# Nanobody changes around a methionine loop

A methionine, followed by two prolines, forms a nonpolar stretch of loop on the target, a plasmid stabilization protein from the Microgenomates group. Charged loops and a few strands complete the site. All structures and binding effects here are computed, not measured, and may be mistaken.

Target, possibly one domain of the protein: MYSLTYSPRAQKALRKLPKEYQSLILKKLAALRDNPKPRGYDKIAARMPPLYRIRIGDYRVFYFIDEQLKEVIVVDVKRRTTQTYRH

Starting nanobody: DVQLVESGGGLVQAGGSLRLSCAASGFTFSTAYLYWGRQAPGKGREWVSGITSSESDTAYASSVKGRFTISRDNAKNTLYLQMNNLKPEDTALYYCVKPVRVRDRIGGTFSPNDYWGQGTQVTVSS

In silico complex, binder last:
Amino acid sequence: MYSLTYSPRAQKALRKLPKEYQSLILKKLAALRDNPKPRGYDKIAARMPPLYRIRIGDYRVFYFIDEQLKEVIVVDVKRRTTQTYRH
Amino acid sequence: DVQLVESGGGLVQAGGSLRLSCAASGFTFSTAYLYWGRQAPGKGREWVSGITSSESDTAYASSVKGRFTISRDNAKNTLYLQMNNLKPEDTALYYCVKPVRVRDRIGGTFSPNDYWGQGTQVTVSS
């Protein structure tokens, strides 16, 4: 089972979310302790160490994995862009 | 307890190839992120390439991308660097590097606390 830690930036981002989204996101993040690469995860391959991303509703959660220390480090939570400019 | 032993360096003409190896012990190799670094005479240490515990997740410095290939063999606890089309500016002491923790590397460079091997010399003549 992985430990789960939050950067100060991630903690601040979570506190700004609506309460219902906070609960949903925290529940989904707790599941990373059992499986840090759940179905639908993404990997941003252009960097080392790799940045992982999962989608939870309208939000994206970004995290790193340390397989040796069994640690998941959540570093940001961002809302998905909802604006698409067309006519 | 962590040991990293590089080999495969040597003298090669420009345009030539070398394959570096790093034999590792004292940690669970298959779960570790691993890097190659280098240091040219009179210069600081430079990050060259990295690989995750997954063999498909690799990254390269722009100066070596397309010429160098990092790989690993978890059955042999060995990290490799295939170096092709070598140039005189690739002349350096090459190091195998293991981070202590991933969070120490979130900025994408070396940490002072990383484990380093003794290095293997690569010299590229014109």

Numbering is sequential along each chain, not an antibody scheme. The binder's CDR2 and framework W47 initially meet the methionine, target M48, while CDR1 lies against target E67 and Q68 and CDR3 reaches the strands. Each candidate changes the incumbent, the best binder so far, and its changes carry forward only if it takes over.

## 1. E55D

E55D is predicted to be tolerated, with no clear gain. Neither glutamate nor the shorter aspartate makes steady target contact from this CDR2 position, so the starting design stays.

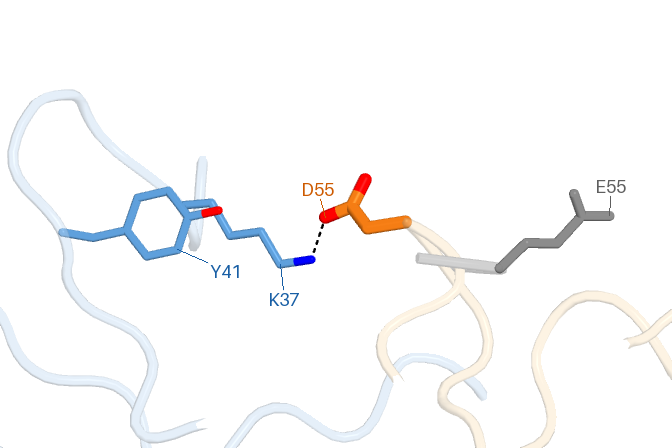
E55D near target K37 and Y41, the old binder overlaid on the new pose, with the old side chain gray, the new orange and target residues blue. Only one of the repeated predictions is pictured each time, with dashes for its possible hydrogen bonds; a bond that most other predictions lack is treated as absent in the text.

## 2. T52S

With T52S in CDR2, predicted affinity is essentially unchanged. Threonine packs against target M48 and P50; serine, a methyl smaller, only grazes M48. Binder D57 picks up P50, perhaps compensating.

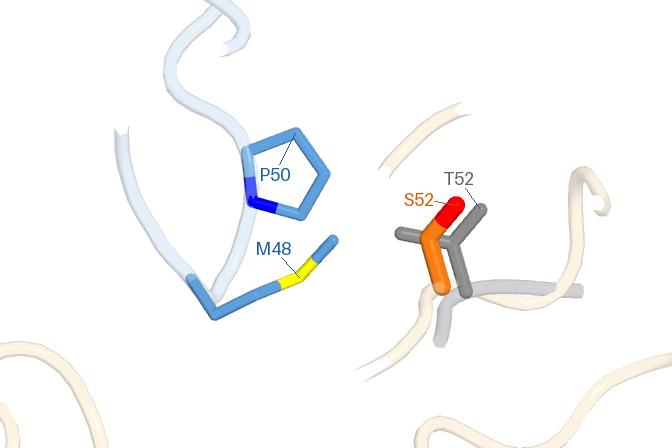
T52S beside target M48 and P50.

## 3. I106F, G108R

The CDR3 pair I106F and G108R is predicted to be damaging. In the incumbent, I106 rests on target F64 and hydrogen-bonds through its backbone to target R47, while G108 brushes target M48. Both replacements add bulk that may not fit, but no reliable pose emerges to check this.

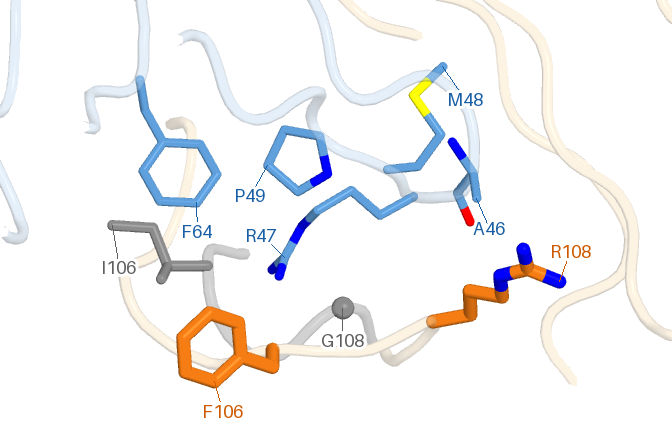
I106F and G108R on the earlier pose, near target R47, M48 and F64.

## 4. T52I, D57W, R103G

Combining T52I and D57W in CDR2 with R103G in CDR3 is expected to give a weaker binder. The incumbent's D57 forms a salt bridge with target K43, and its R103 pairs with target E71 while contacting T5 and I73. Tryptophan and glycine can make neither bridge. That is a plausible cost, though the pose is uncertain and position 52 also changes.

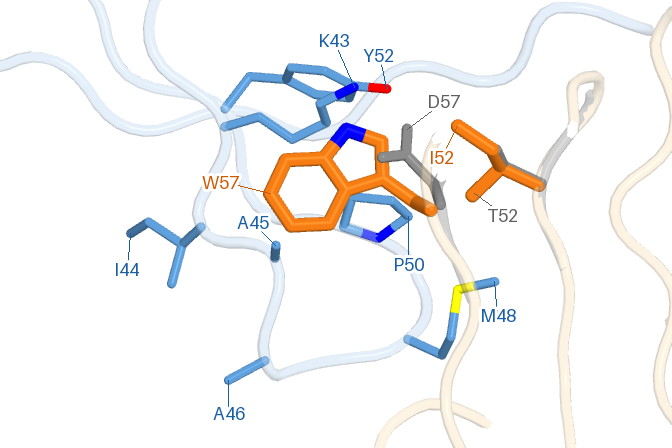
D57W and T52I on the earlier pose, near target K43, M48 and P50.

## 5. I51V, T52I

With I51V and T52I in CDR2, the nanobody is predicted to bind more weakly. I51 scarcely reaches target M48, whereas T52 sits against it and P50. Isoleucine might suit this nonpolar patch chemically yet be too large. Without a trustworthy pose or a single change, that remains a guess.

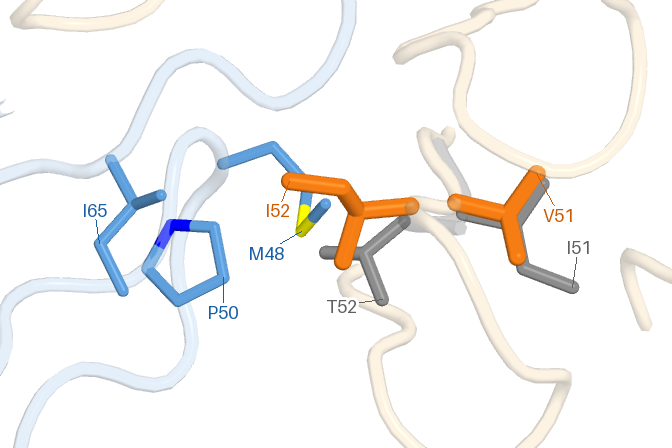
T52I and I51V near target M48 and P50.

## 6. Y35K, S56I, D57P

Predicted affinity decreases sharply with Y35K in CDR1 plus S56I and D57P in CDR2. Y35 lightly touches target P49, and S56 skims target K43. Lysine would bring charge near a nonpolar ring, while proline removes D57's bridge to K43 and constrains the backbone. Either could matter; the model cannot place this candidate reliably.

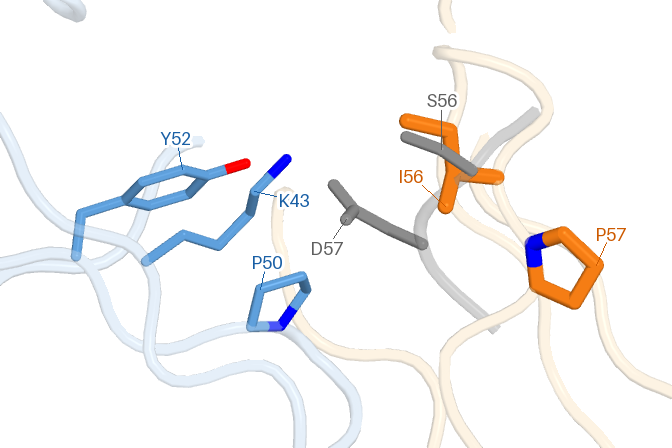
D57P and S56I on the earlier pose, near target K43 and P50.

## 7. T31Y, T52M, T58Y

The predicted effect of T31Y in CDR1 with T52M and T58Y in CDR2 is strongly negative. T31 lies against target E67 and Q68, T52 meets target M48 and P50, and T58 is at the fringe of M48. Enlarging all three may crowd the interface, although no dependable pose shows where.

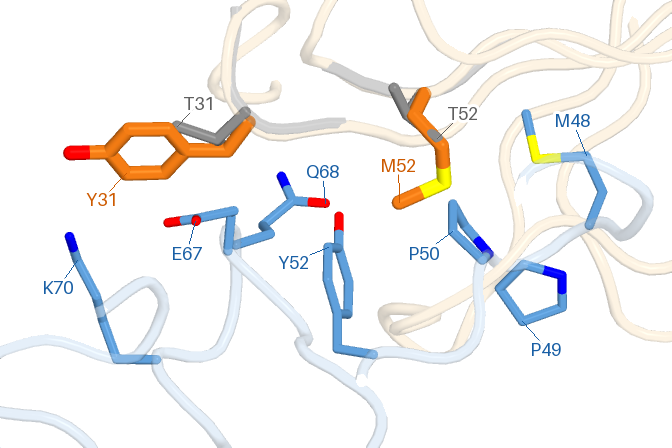
T31Y and T52M on the earlier pose, near target M48, P50, E67 and Q68.

## 8. T31S, Y33W, I106Q

T31S, Y33W and I106Q together are predicted to weaken binding. In CDR1, Y33 packs on target P49 and P50 and hydrogen-bonds to the backbone of target I65. Tryptophan is larger and lacks its hydroxyl, serine trims position 31, and glutamine puts a polar group where I106 meets target F64. The pose is unresolved, and the effects cannot be separated.

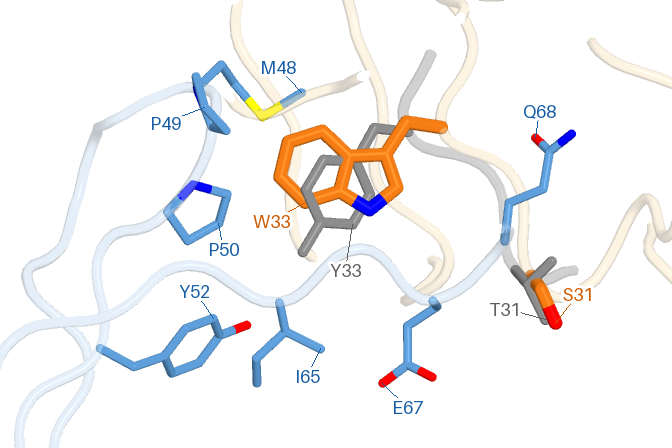
Y33W and T31S near target P49, P50, I65 and E67.

## 9. I106P

I106P is predicted to be tolerated, but does not displace the incumbent. Proline packs against target R47, giving up isoleucine's backbone hydrogen bond there and its contact with target F64. Binder R103 also loses its bridge to target E71. The contacts do not explain why this costs so little, but suggest that none of those interactions is indispensable.

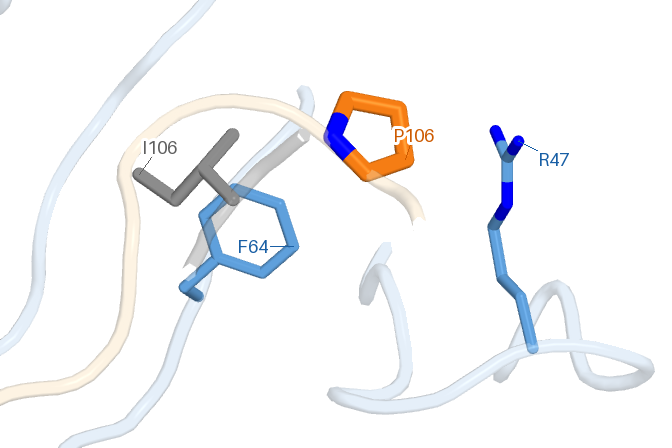
I106P beside target R47 and F64, with the old binder overlaid on the new pose.

## 10. T31I, T52S

Pairing T31I with T52S yields what is expected to be a weaker binder, with no settled pose. Since T52S alone is about neutral, suspicion falls on T31I or the combination. Isoleucine may suit the polar target E67 and Q68 less well than threonine does.

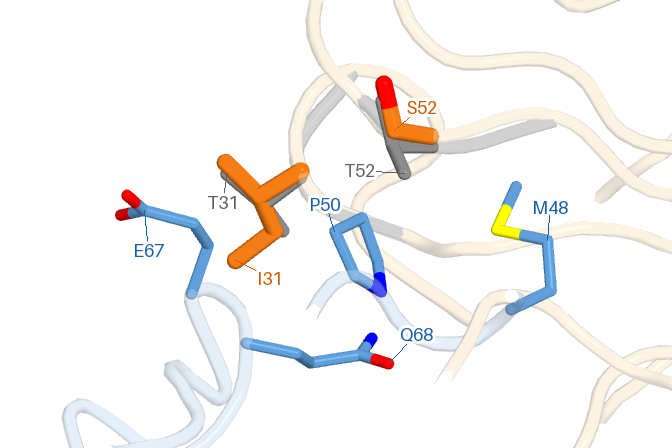
T31I and T52S on the earlier pose, near target M48, P50, E67 and Q68.

## 11. K98I, R105P

For K98I and R105P, both in CDR3, the predicted effect is negative. K98 just reaches target Q68, and R105 leans on target P49. Isoleucine removes a polar group near Q68, and proline may distort the loop, but the pose is too uncertain to tell.

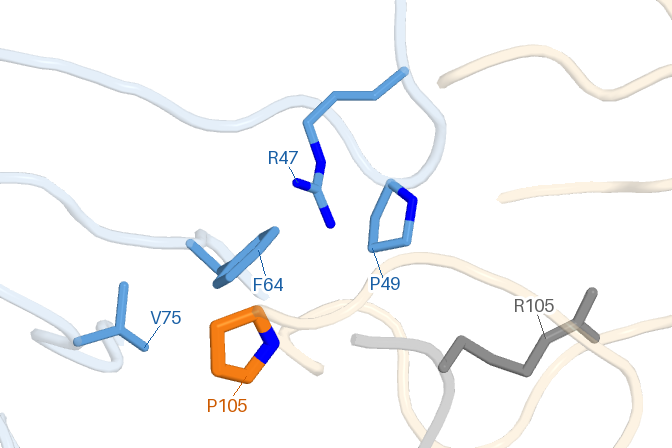
R105P on the earlier pose, near target R47, P49 and F64.

## 12. T31D, Y35K, R103N

The set T31D, Y35K and R103N is predicted to be severely damaging. Aspartate could repel target E67, and asparagine lacks the reach and charge R103 uses at target E71. Y35K features in a second large predicted loss, though again without being isolated or yielding a credible pose.

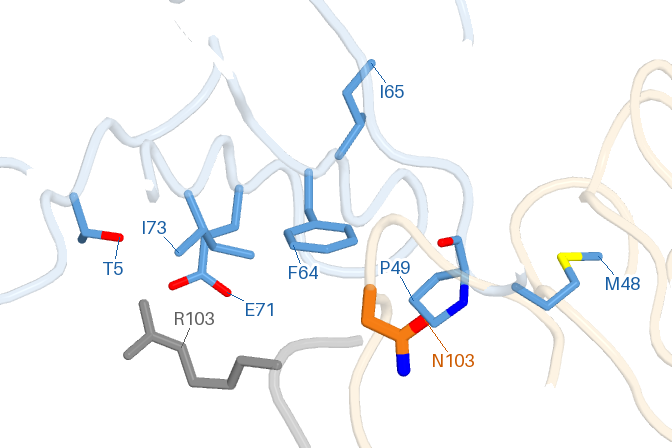
R103N on the earlier pose, near target T5, E71 and I73.

## 13. R105L

With R105L, predicted affinity increases, and this candidate becomes the incumbent. Both side chains pack against target P49, but leucine does so without a charge, which probably suits the nonpolar ring better. Elsewhere, binder V100 gains a backbone hydrogen bond to target Q68 and binder I106 reaches target I73, while binder Y33 loses its bond to target I65.

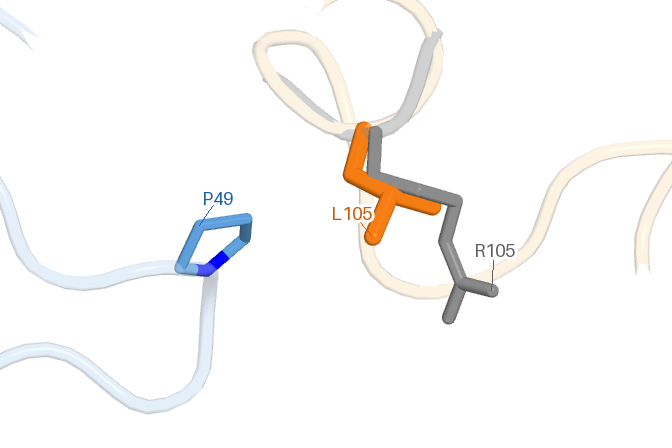
R105L beside target P49.

## 14. S53G, E55D

Adding S53G and E55D in CDR2 is predicted to be advantageous, and both carry forward. Position 53 still only grazes target E67, but D55 forms a salt bridge with target K37, which E55 does not. Binder S54 gains backbone and side-chain hydrogen bonds to E67, and binder T28 takes over from V100 in backbone bonding to target Q68.

E55D alone makes no such bridge in the starting design. Glycine may let the loop settle differently, but S53G is never tested alone and L105 is now present too.

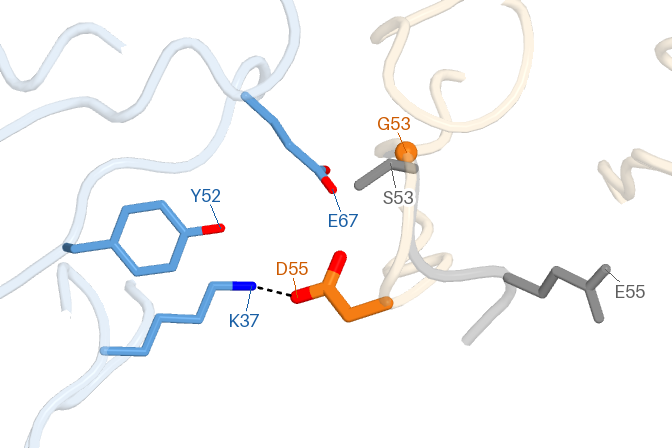
E55D and S53G near target K37 and E67, with the old binder overlaid on the new pose.

## 15. V102I, L105S, I106L

Changing CDR3 with V102I, L105S and I106L gives a candidate predicted to bind far more weakly. L105 packs on target P49 and has a backbone bond to target R47; serine loses the bond and hardly reaches P49. I102 keeps valine's contacts with target P49 and D66 but leaves F64. L106 holds F64 and gains P49, yet loses target R47, I73 and V75. New polar bonds, from binder T31 to target Q68 and binder D55 to target K43, apparently do not compensate.

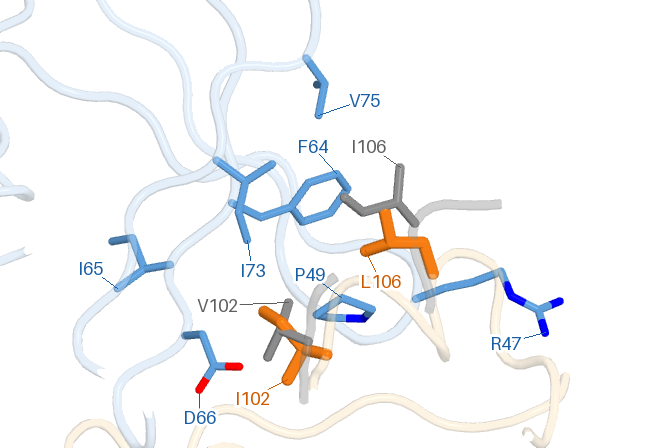
V102I and I106L among target R47, P49, F64 and D66.

## 16. V102I, L105I, I106L

With V102I, L105I and I106L, the nanobody is predicted to bind more tightly and takes over as incumbent. I105 keeps the packing on target P49, though not the backbone bond to target R47. L106 retains its own R47 bond and contacts with target F64 and I73, dropping V75. I102 again holds target P49 and D66. Binder Y33, R101 and R103 lose packing on target P49, L69 and I73 respectively, so the contacts alone do not explain the gain.

Only position 105 differs from candidate 15, so the predictions clearly prefer isoleucine to serine, probably because it covers P49. Whether it beats leucine is unresolved.

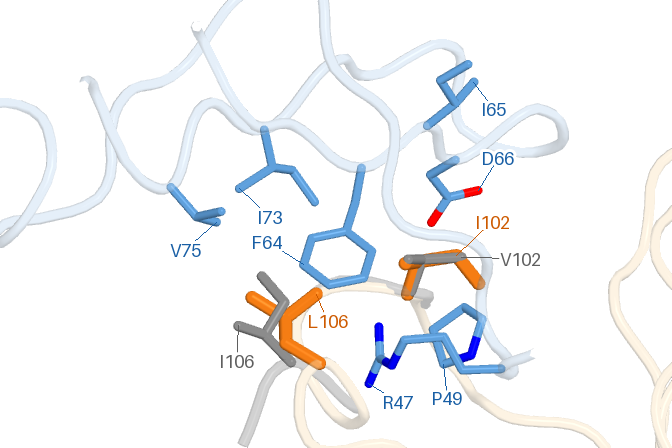
V102I and I106L near target P49, F64, D66 and I73.

## What this target favors

The best design is candidate 16, carrying S53G, E55D, V102I, R105I and I106L. It has a confidently modelled interface and is predicted to bind far more tightly than the start.

Its sequence: DVQLVESGGGLVQAGGSLRLSCAASGFTFSTAYLYWGRQAPGKGREWVSGITGSDSDTAYASSVKGRFTISRDNAKNTLYLQMNNLKPEDTALYYCVKPVRIRDILGGTFSPNDYWGQGTQVTVSS

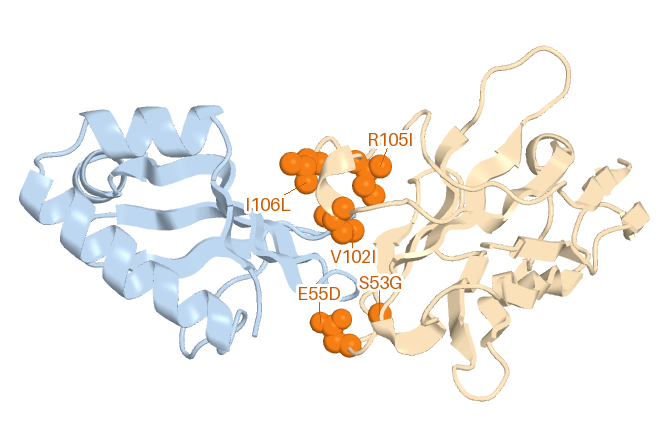
The whole complex, with the target pale blue, the binder pale orange and side chains that differ from the start as orange spheres.

The predictions favor nonpolar cover for the methionine loop. Binder Y33, W47, T52 and A59 surround target M48, while target P49 takes leucine or isoleucine at binder 105, the best-supported preference. Aliphatic residues at binder 102 and 106 add packing on target P49, F64 and I73, with backbone bonds to D66 and R47.

Around that core, the favored design uses matching charges: binder D55 with target K37, D57 with K43, and R103 with E71. Binder G53 accompanies S54's bonds to target E67, while binder T28, T31 and K98 meet target Q68.

The predictions argue against serine at binder 105. More tentatively, because these changes only occur in groups, they discourage enlarging T31 or T52, putting lysine at 35, and removing the charge from D57 or R103.